Client: The target is a prophage protein: MKDLTLKFADRADFSAFMESIGYYDDESMQGDILIDVIGNVYKETGELTEDGEPVCVKEDGYFVNVRIINDAKKSSIFDKYAIVVEHQLRGWM

The starting nanobody is: EVQLVESGGGLVQAGESLRLSCAASGSTGKINIMGWYRQPPGKQREGVAAIYYNGSTDYAESVKGRFAISKANAKNTVYLQMNSLRPEDTAVYYCKVQRGDRNYWGQGTQVTVSS

Computed backbone of the complex, before any changes:
Amino acid sequence: MKDLTLKFADRADFSAFMESIGYYDDESMQGDILIDVIGNVYKETGELTEDGEPVCVKEDGYFVNVRIINDAKKSSIFDKYAIVVEHQLRGWM
Amino acid sequence: EVQLVESGGGLVQAGESLRLSCAASGSTGKINIMGWYRQPPGKQREGVAAIYYNGSTDYAESVKGRFAISKANAKNTVYLQMNSLRPEDTAVYYCKVQRGDRNYWGQGTQVTVSS
């Protein structure tokens, strides 16, 4: 089992990629590769608005977590989009 | 189109329990992931717990051992059992459901834990 974080330019880029690999038409692939779309990620600046809300800036990119259940050969299809993160994005948005 | 109905929030004392529910309706497609997020006062929304369609789960470190996520597939419903509640758990809790490449969010339910 292997967890990856992917970065796409936008949602359309992600959707086109998933369509190109035939993900939604392949039940076996859907069982072997779990998708958690994070989407846009916002980072707190440390400042607050007048109303006490965190001031945030959007990070560049469109983010997706992937969990590969049977990981030997399938992770290479994601190499173009895979990034290294210090913390799993799941806990943020 | 997915519609979410949340319930179970409220005001409780520290150490008590609450159970949140979120029912998804309006579509026959596969739901990839169901989960709970929360927004504490003055902070950004953060992930709490998630359950994948294969039944595997993930938890925020701050809630491990106290919160349990589960689902009833026949009802497209996700639950969050919150035990040993602390004042720090005070937040608006949001249900999230993902189908295909789209995320759907509930309206949120307030959970307030007094000391």

What is the site like?

Consultant: Numbering each chain sequentially, it centres on the target strand from Leu34 to Gly39, largely hydrophobic apart from Asp36. Around it lie the target's helical Arg11, Phe14, Ser15, Tyr24 and Gln30, plus Arg67 and a loop carrying Trp92. Every structure and outcome here is computed, not measured.

Client: Binder Gln98, in CDR3, touches target Asp36 and Val37, hydrogen-bonding to the latter's backbone. Will the target be bound less tightly after Q98V?

Consultant: No, far more tightly, by prediction, so this becomes the baseline. Valine loses the hydrogen bond but keeps the packing, while binder Lys96 bonds to that backbone instead. A compact nonpolar side chain probably suits this strand.

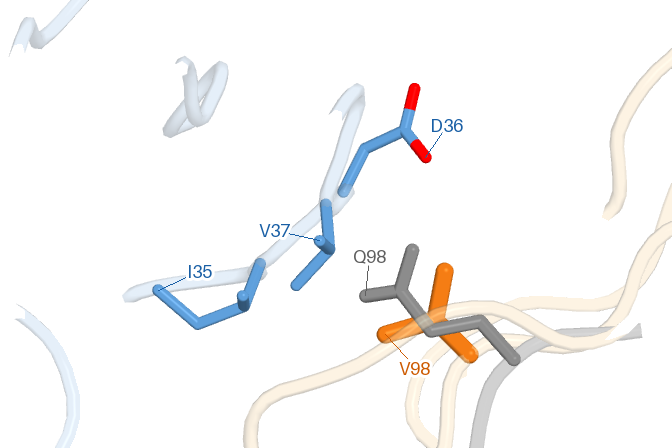
Q98V beside target Ile35, Asp36 and Val37, with the old side chain gray, the new orange and target residues blue. Dashes in these pictures mark polar contacts in a single prediction; the text goes by what most predictions agree on, which may be fewer bonds.

Client: Binder Asp101, in CDR3, forms a salt bridge with target Arg11, rests on Phe14 and hydrogen-bonds to Ser15 and Tyr62. Could D101S weaken the interaction?

Consultant: Yes, it is predicted to weaken it greatly. No reliable pose emerges, though losing the charge opposite target Arg11 is a plausible cause.

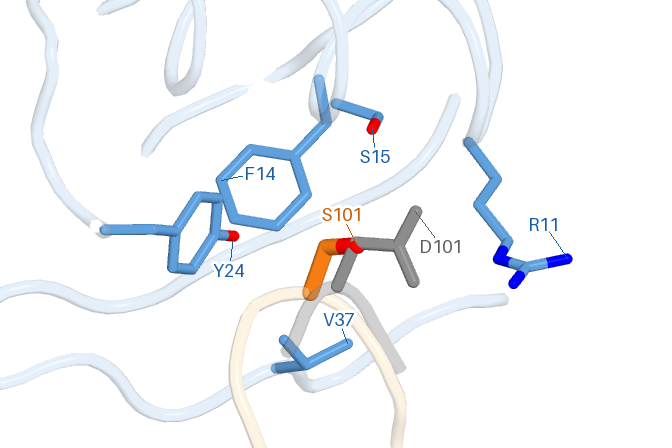
D101S laid onto the baseline pose, near target Arg11, Phe14 and Ser15.

Client: Binder Asn103, in CDR3, hydrogen-bonds to the backbone of target Val37 and Ile38. Should the N103W variant be considered a downgrade?

Consultant: Yes, a large predicted downgrade, with no dependable placement. Tryptophan probably cannot reproduce the small amide's bonds along the strand.

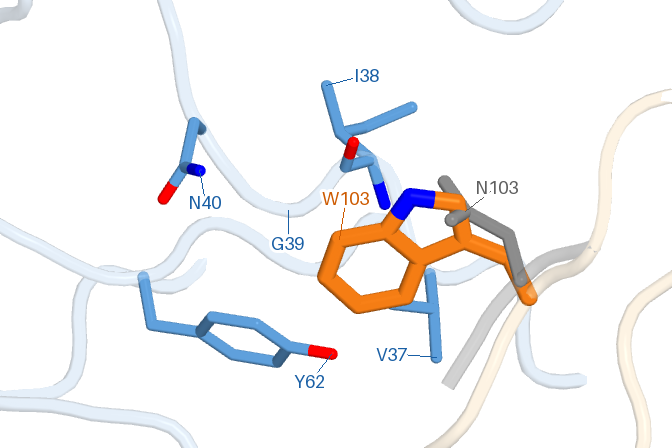
N103W laid onto the baseline pose, near target Val37, Ile38 and Gly39.

Client: Binder Asn32, in CDR1, touches target Ile35, while CDR3's Gly100 grazes target Phe14, Tyr24 and Val37. Would N32T with G100E tighten or loosen the grip?

Consultant: Tighten it, as modelled, and both edits join the baseline. Threonine adds a hydrogen bond to target Ile35's backbone, and glutamate lies against target Tyr24, bonding to it through its own backbone. Either edit could explain the gain.

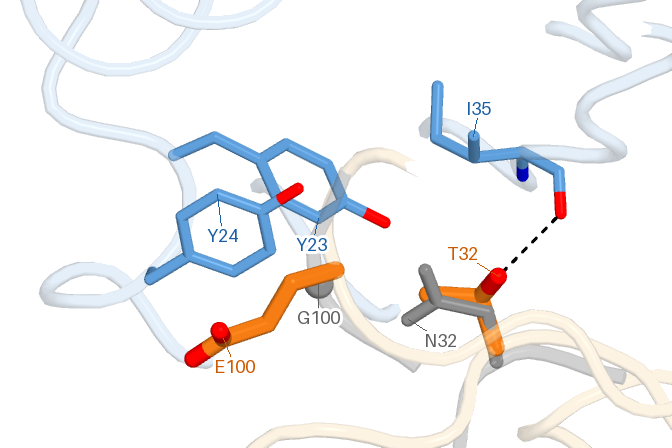
N32T and G100E with target Tyr23, Tyr24 and Ile35.

Client: Binder Val98 sits against target Val37. Is binding enhanced by the V98T variant?

Consultant: No, predicted binding is diminished. Threonine keeps that contact and has a similar shape, so the likely cost is placing a hydroxyl in nonpolar surroundings.

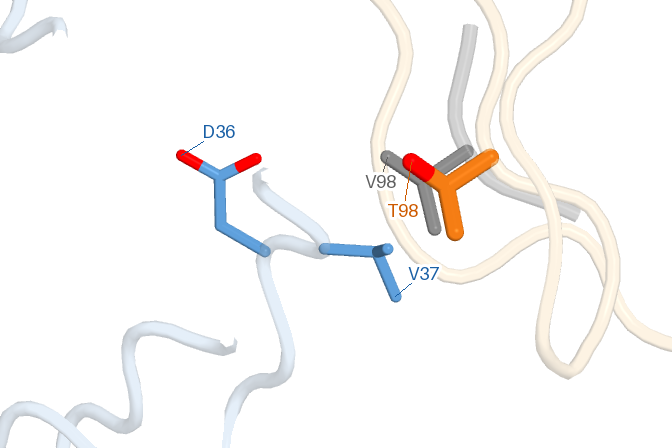
V98T beside target Asp36 and Val37.

Client: Binder Ser56, in CDR2, brushes target Leu34. CDR3's Lys96 pairs with target Asp36 and bonds to Val37's backbone. Will the target be bound less tightly after S56G with K96F?

Consultant: Yes, far less tightly, by prediction, and the pose is uncertain. I suspect the lost salt bridge, but the two edits cannot be separated.

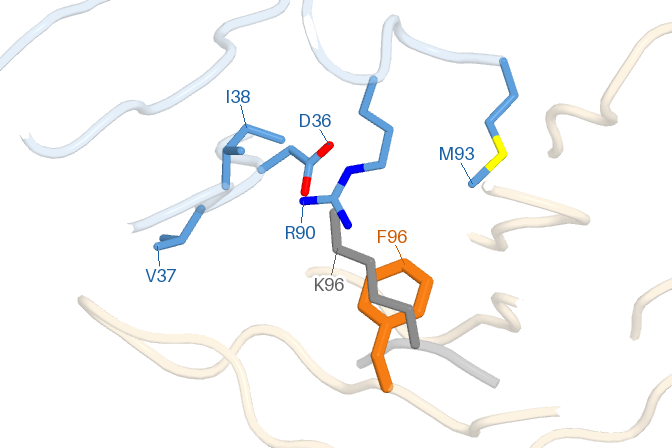
K96F near target Asp36, Val37 and Ile38.

Client: Binder Asp101 still pairs with target Arg11. Could D101S weaken the interaction on this newer baseline?

Consultant: Yes, weakening is again expected, though less severe. Serine hydrogen-bonds to target Arg11 and still contacts Phe14, Ser15 and Tyr62, but the salt bridge and the bond to Ser15 disappear. A neutral hydroxyl seems a poor substitute for the carboxylate.

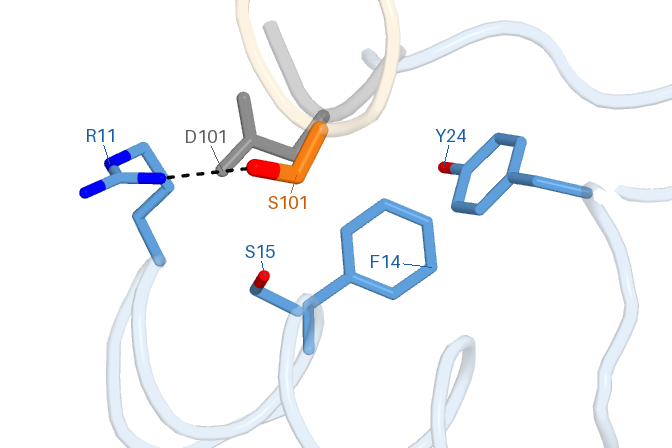
D101S with target Arg11, Phe14 and Ser15.

Client: Binder Ser56 still skims target Leu34, and binder Lys96 holds target Asp36 and Val37. Is S56M with K96L a downgrade?

Consultant: Yes, a large computed downgrade, without a trustworthy pose. Leucine offers neither lysine's charge nor its side-chain hydrogen bond, although methionine may share the blame.

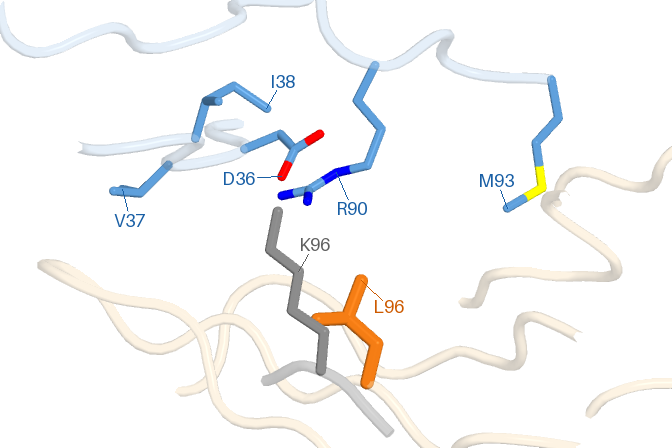
K96L near target Asp36, Val37 and Ile38.

Client: In CDR2, Tyr52 touches target Leu34 and Arg67, and binder Asp58 forms a salt bridge with that arginine. Would Y52F with D58F tighten or loosen the grip?

Consultant: Loosen it greatly, as modelled. Binder Phe52 retains target Leu34, and binder Phe58 meets target Leu34, Arg67, Trp92 and Met93. The salt bridge goes, as does binder Thr32's hold on target Ile35. Added hydrophobic contact apparently cannot repay these losses, whichever edit is responsible.

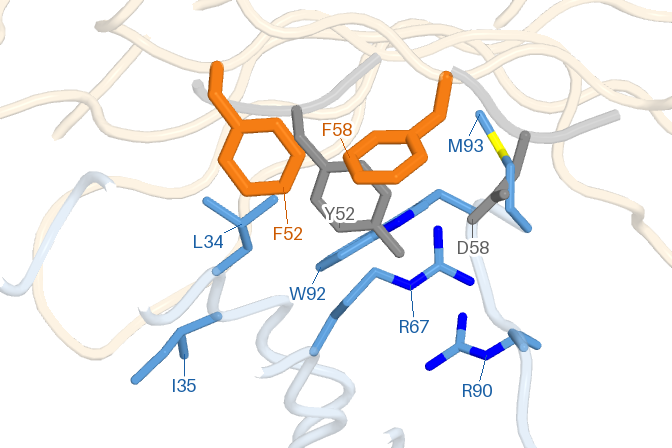
Y52F and D58F with target Leu34, Arg67, Trp92 and Met93.

Client: Binder Lys30, in CDR1, lies against target Tyr24 and Gln30, hydrogen-bonding to the glutamine. Is binding enhanced by K30V?

Consultant: Yes, predicted binding is enhanced, making this the baseline. Valine keeps both packing partners without the hydrogen bond. Binder Tyr53 now bonds to target Gln30, and binder Ile33 reaches target Trp92. Valine may supply the useful packing without confining a flexible, charged chain.

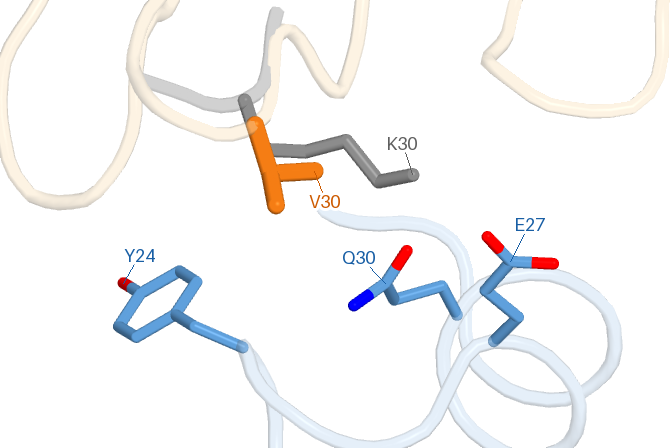
K30V beside target Tyr24, Glu27 and Gln30.

Client: Binder Val98 touches target Val37, and binder Glu100 rests on and bonds to target Tyr24. Will the target be bound less tightly after V98I with E100D?

Consultant: Yes, much less tightly, by prediction. Aspartate preserves glutamate's contacts and isoleucine adds target Asp36 and Trp92, but binder Ile33, Tyr53 and Asp58 each lose an interaction. Small size changes may disturb the wider fit, though neither edit is isolated.

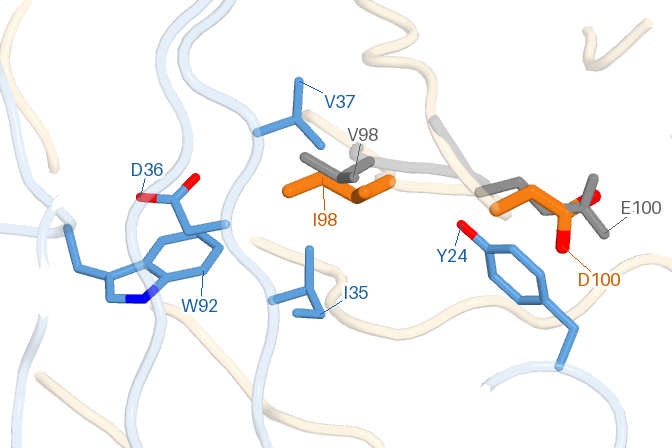
V98I and E100D with target Tyr24, Asp36, Val37 and Trp92.

Client: Could V98N, replacing that same valine against target Val37, weaken the interaction?

Consultant: Yes, it is expected to. Asparagine keeps the contact and adds a hydrogen bond to target Val37's backbone. As with glutamine and threonine, burying a polar group probably costs more than it returns.

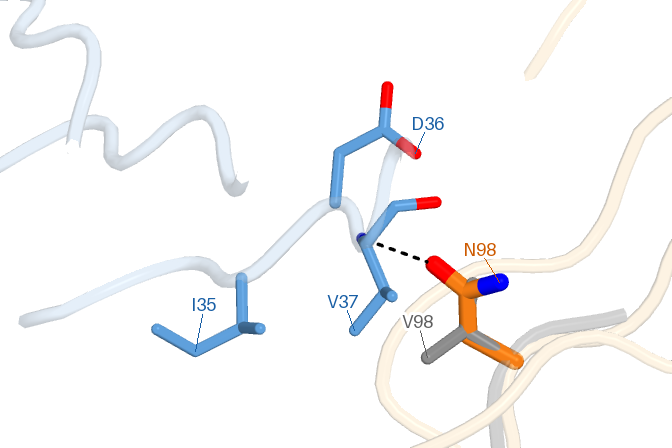
V98N beside target Ile35, Asp36 and Val37.

Client: Binder Thr32 bonds to target Ile35, and binder Lys96 to target Asp36 and Val37. Should T32F with K96V count as a downgrade?

Consultant: Yes, a large predicted one, and the binder shifts position. Phenylalanine touches target Tyr24, Ile35 and Val37, while valine finds no stable partner. Both edits remove polar links to the strand, which may be what keeps the binder aligned.

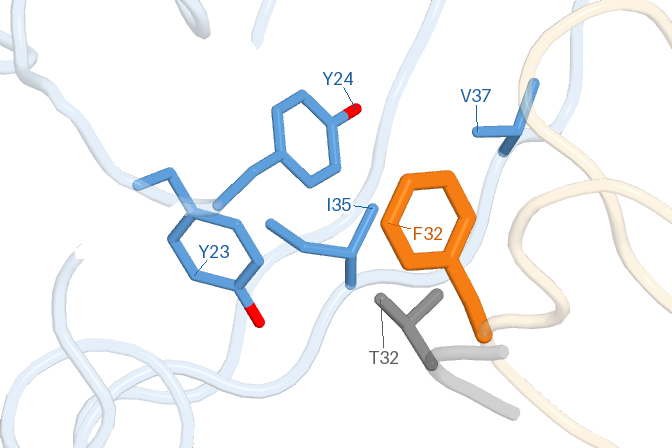
T32F among target Tyr23, Tyr24, Ile35 and Val37.

Client: Binder Asp101 engages target Arg11, Phe14, Ser15 and Tyr62. Would D101I tighten or loosen the grip?

Consultant: Loosen it sharply, by prediction, leaving no credible pose. Isoleucine, like serine, lacks the negative charge that target Arg11 seems to need.

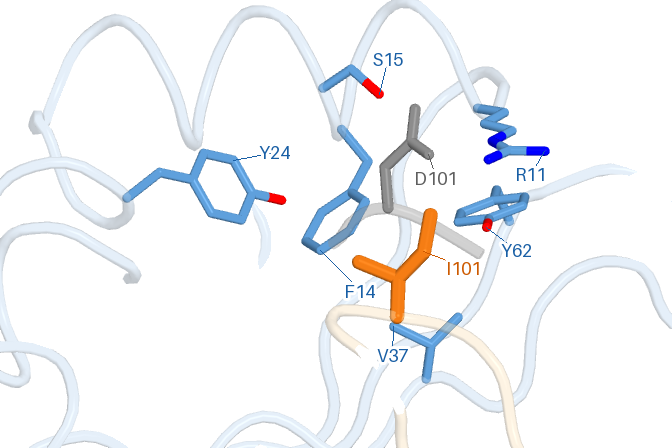
D101I near target Arg11, Phe14, Ser15 and Tyr62.

Client: Binder Tyr53, in CDR2, covers target Gln30 and Gly31 and bonds to the former. Is binding enhanced by Y53R?

Consultant: No, computed binding is essentially unaltered, so the baseline stays. Arginine keeps the hydrogen bond but loses the packing, suggesting that the ring is dispensable.

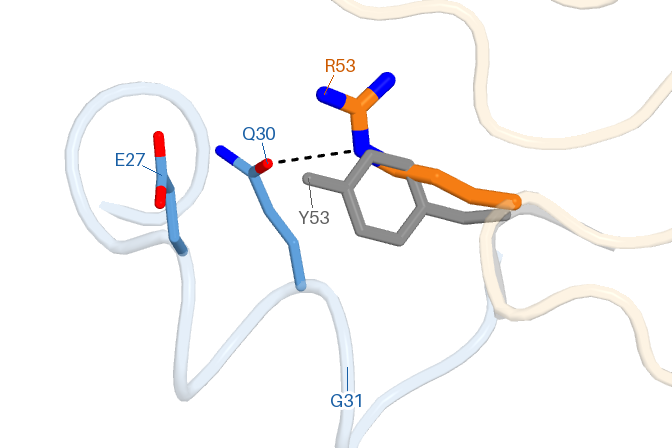
Y53R beside target Glu27, Gln30 and Gly31.

Client: Binder Arg102, in CDR3, touches target Arg11, bringing like charges together. Will the target be bound less tightly after R102W?

Consultant: No, about equally tightly, as modelled, and the edit is not kept. Tryptophan removes the repulsion and lies against target Arg11 and Tyr62. The contacts do not explain why no gain follows.

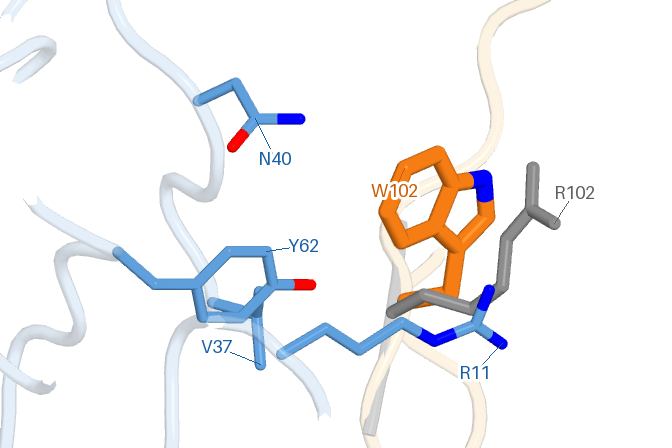
R102W near target Arg11 and Tyr62.

Client: Binder Glu100 engages target Tyr24, and binder Asn103 bonds to the backbone of target Val37 and Ile38. Could E100I with N103F weaken the interaction?

Consultant: Yes, severe weakening is predicted, with no settled pose. Losing asparagine's bonds would fit the N103W result, but E100I may contribute.

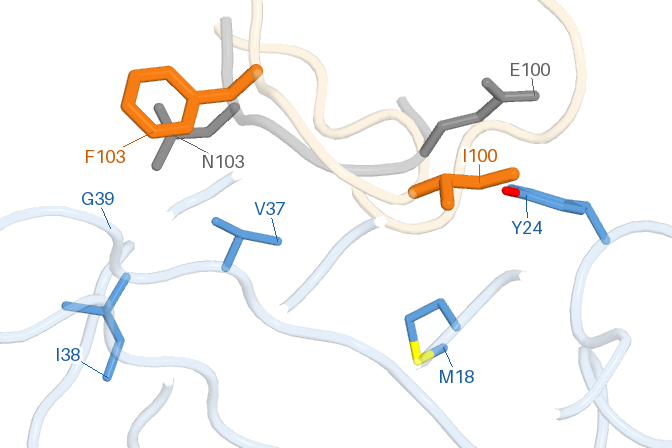
E100I and N103F near target Tyr24, Val37 and Ile38.

Client: Which design comes out best?

Consultant: The one carrying Q98V, N32T, G100E and K30V, predicted to bind far better than the start: EVQLVESGGGLVQAGESLRLSCAASGSTGVITIMGWYRQPPGKQREGVAAIYYNGSTDYAESVKGRFAISKANAKNTVYLQMNSLRPEDTAVYYCKVVREDRNYWGQGTQVTVSS

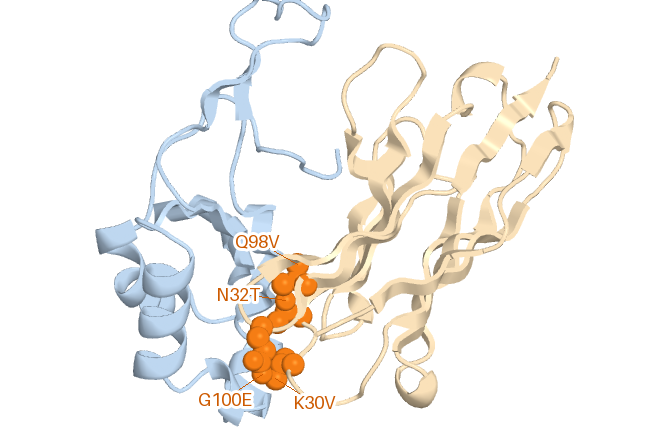
The final complex, with the target pale blue, the binder pale orange and changed side chains as orange spheres.

Client: What does this target want from a binder?

Consultant: The predictions favor complementary charges, with binder Lys96, Asp101 and Asp58 facing target Asp36, Arg11 and Arg67 respectively, although only Asp101 is tested alone. They also favor small polar side chains, binder Thr32 and Asn103, bonding to the target strand's backbone. Compact nonpolar valines suit binder positions 30 and 98, and Glu100 fits against target Tyr24.

Binder positions 53 and 102 appear more tolerant. The predictions argue against polar residues at 98, removing the charge at 101, and trading salt bridges or the hydrogen bonds at 32 and 103 for hydrophobic bulk.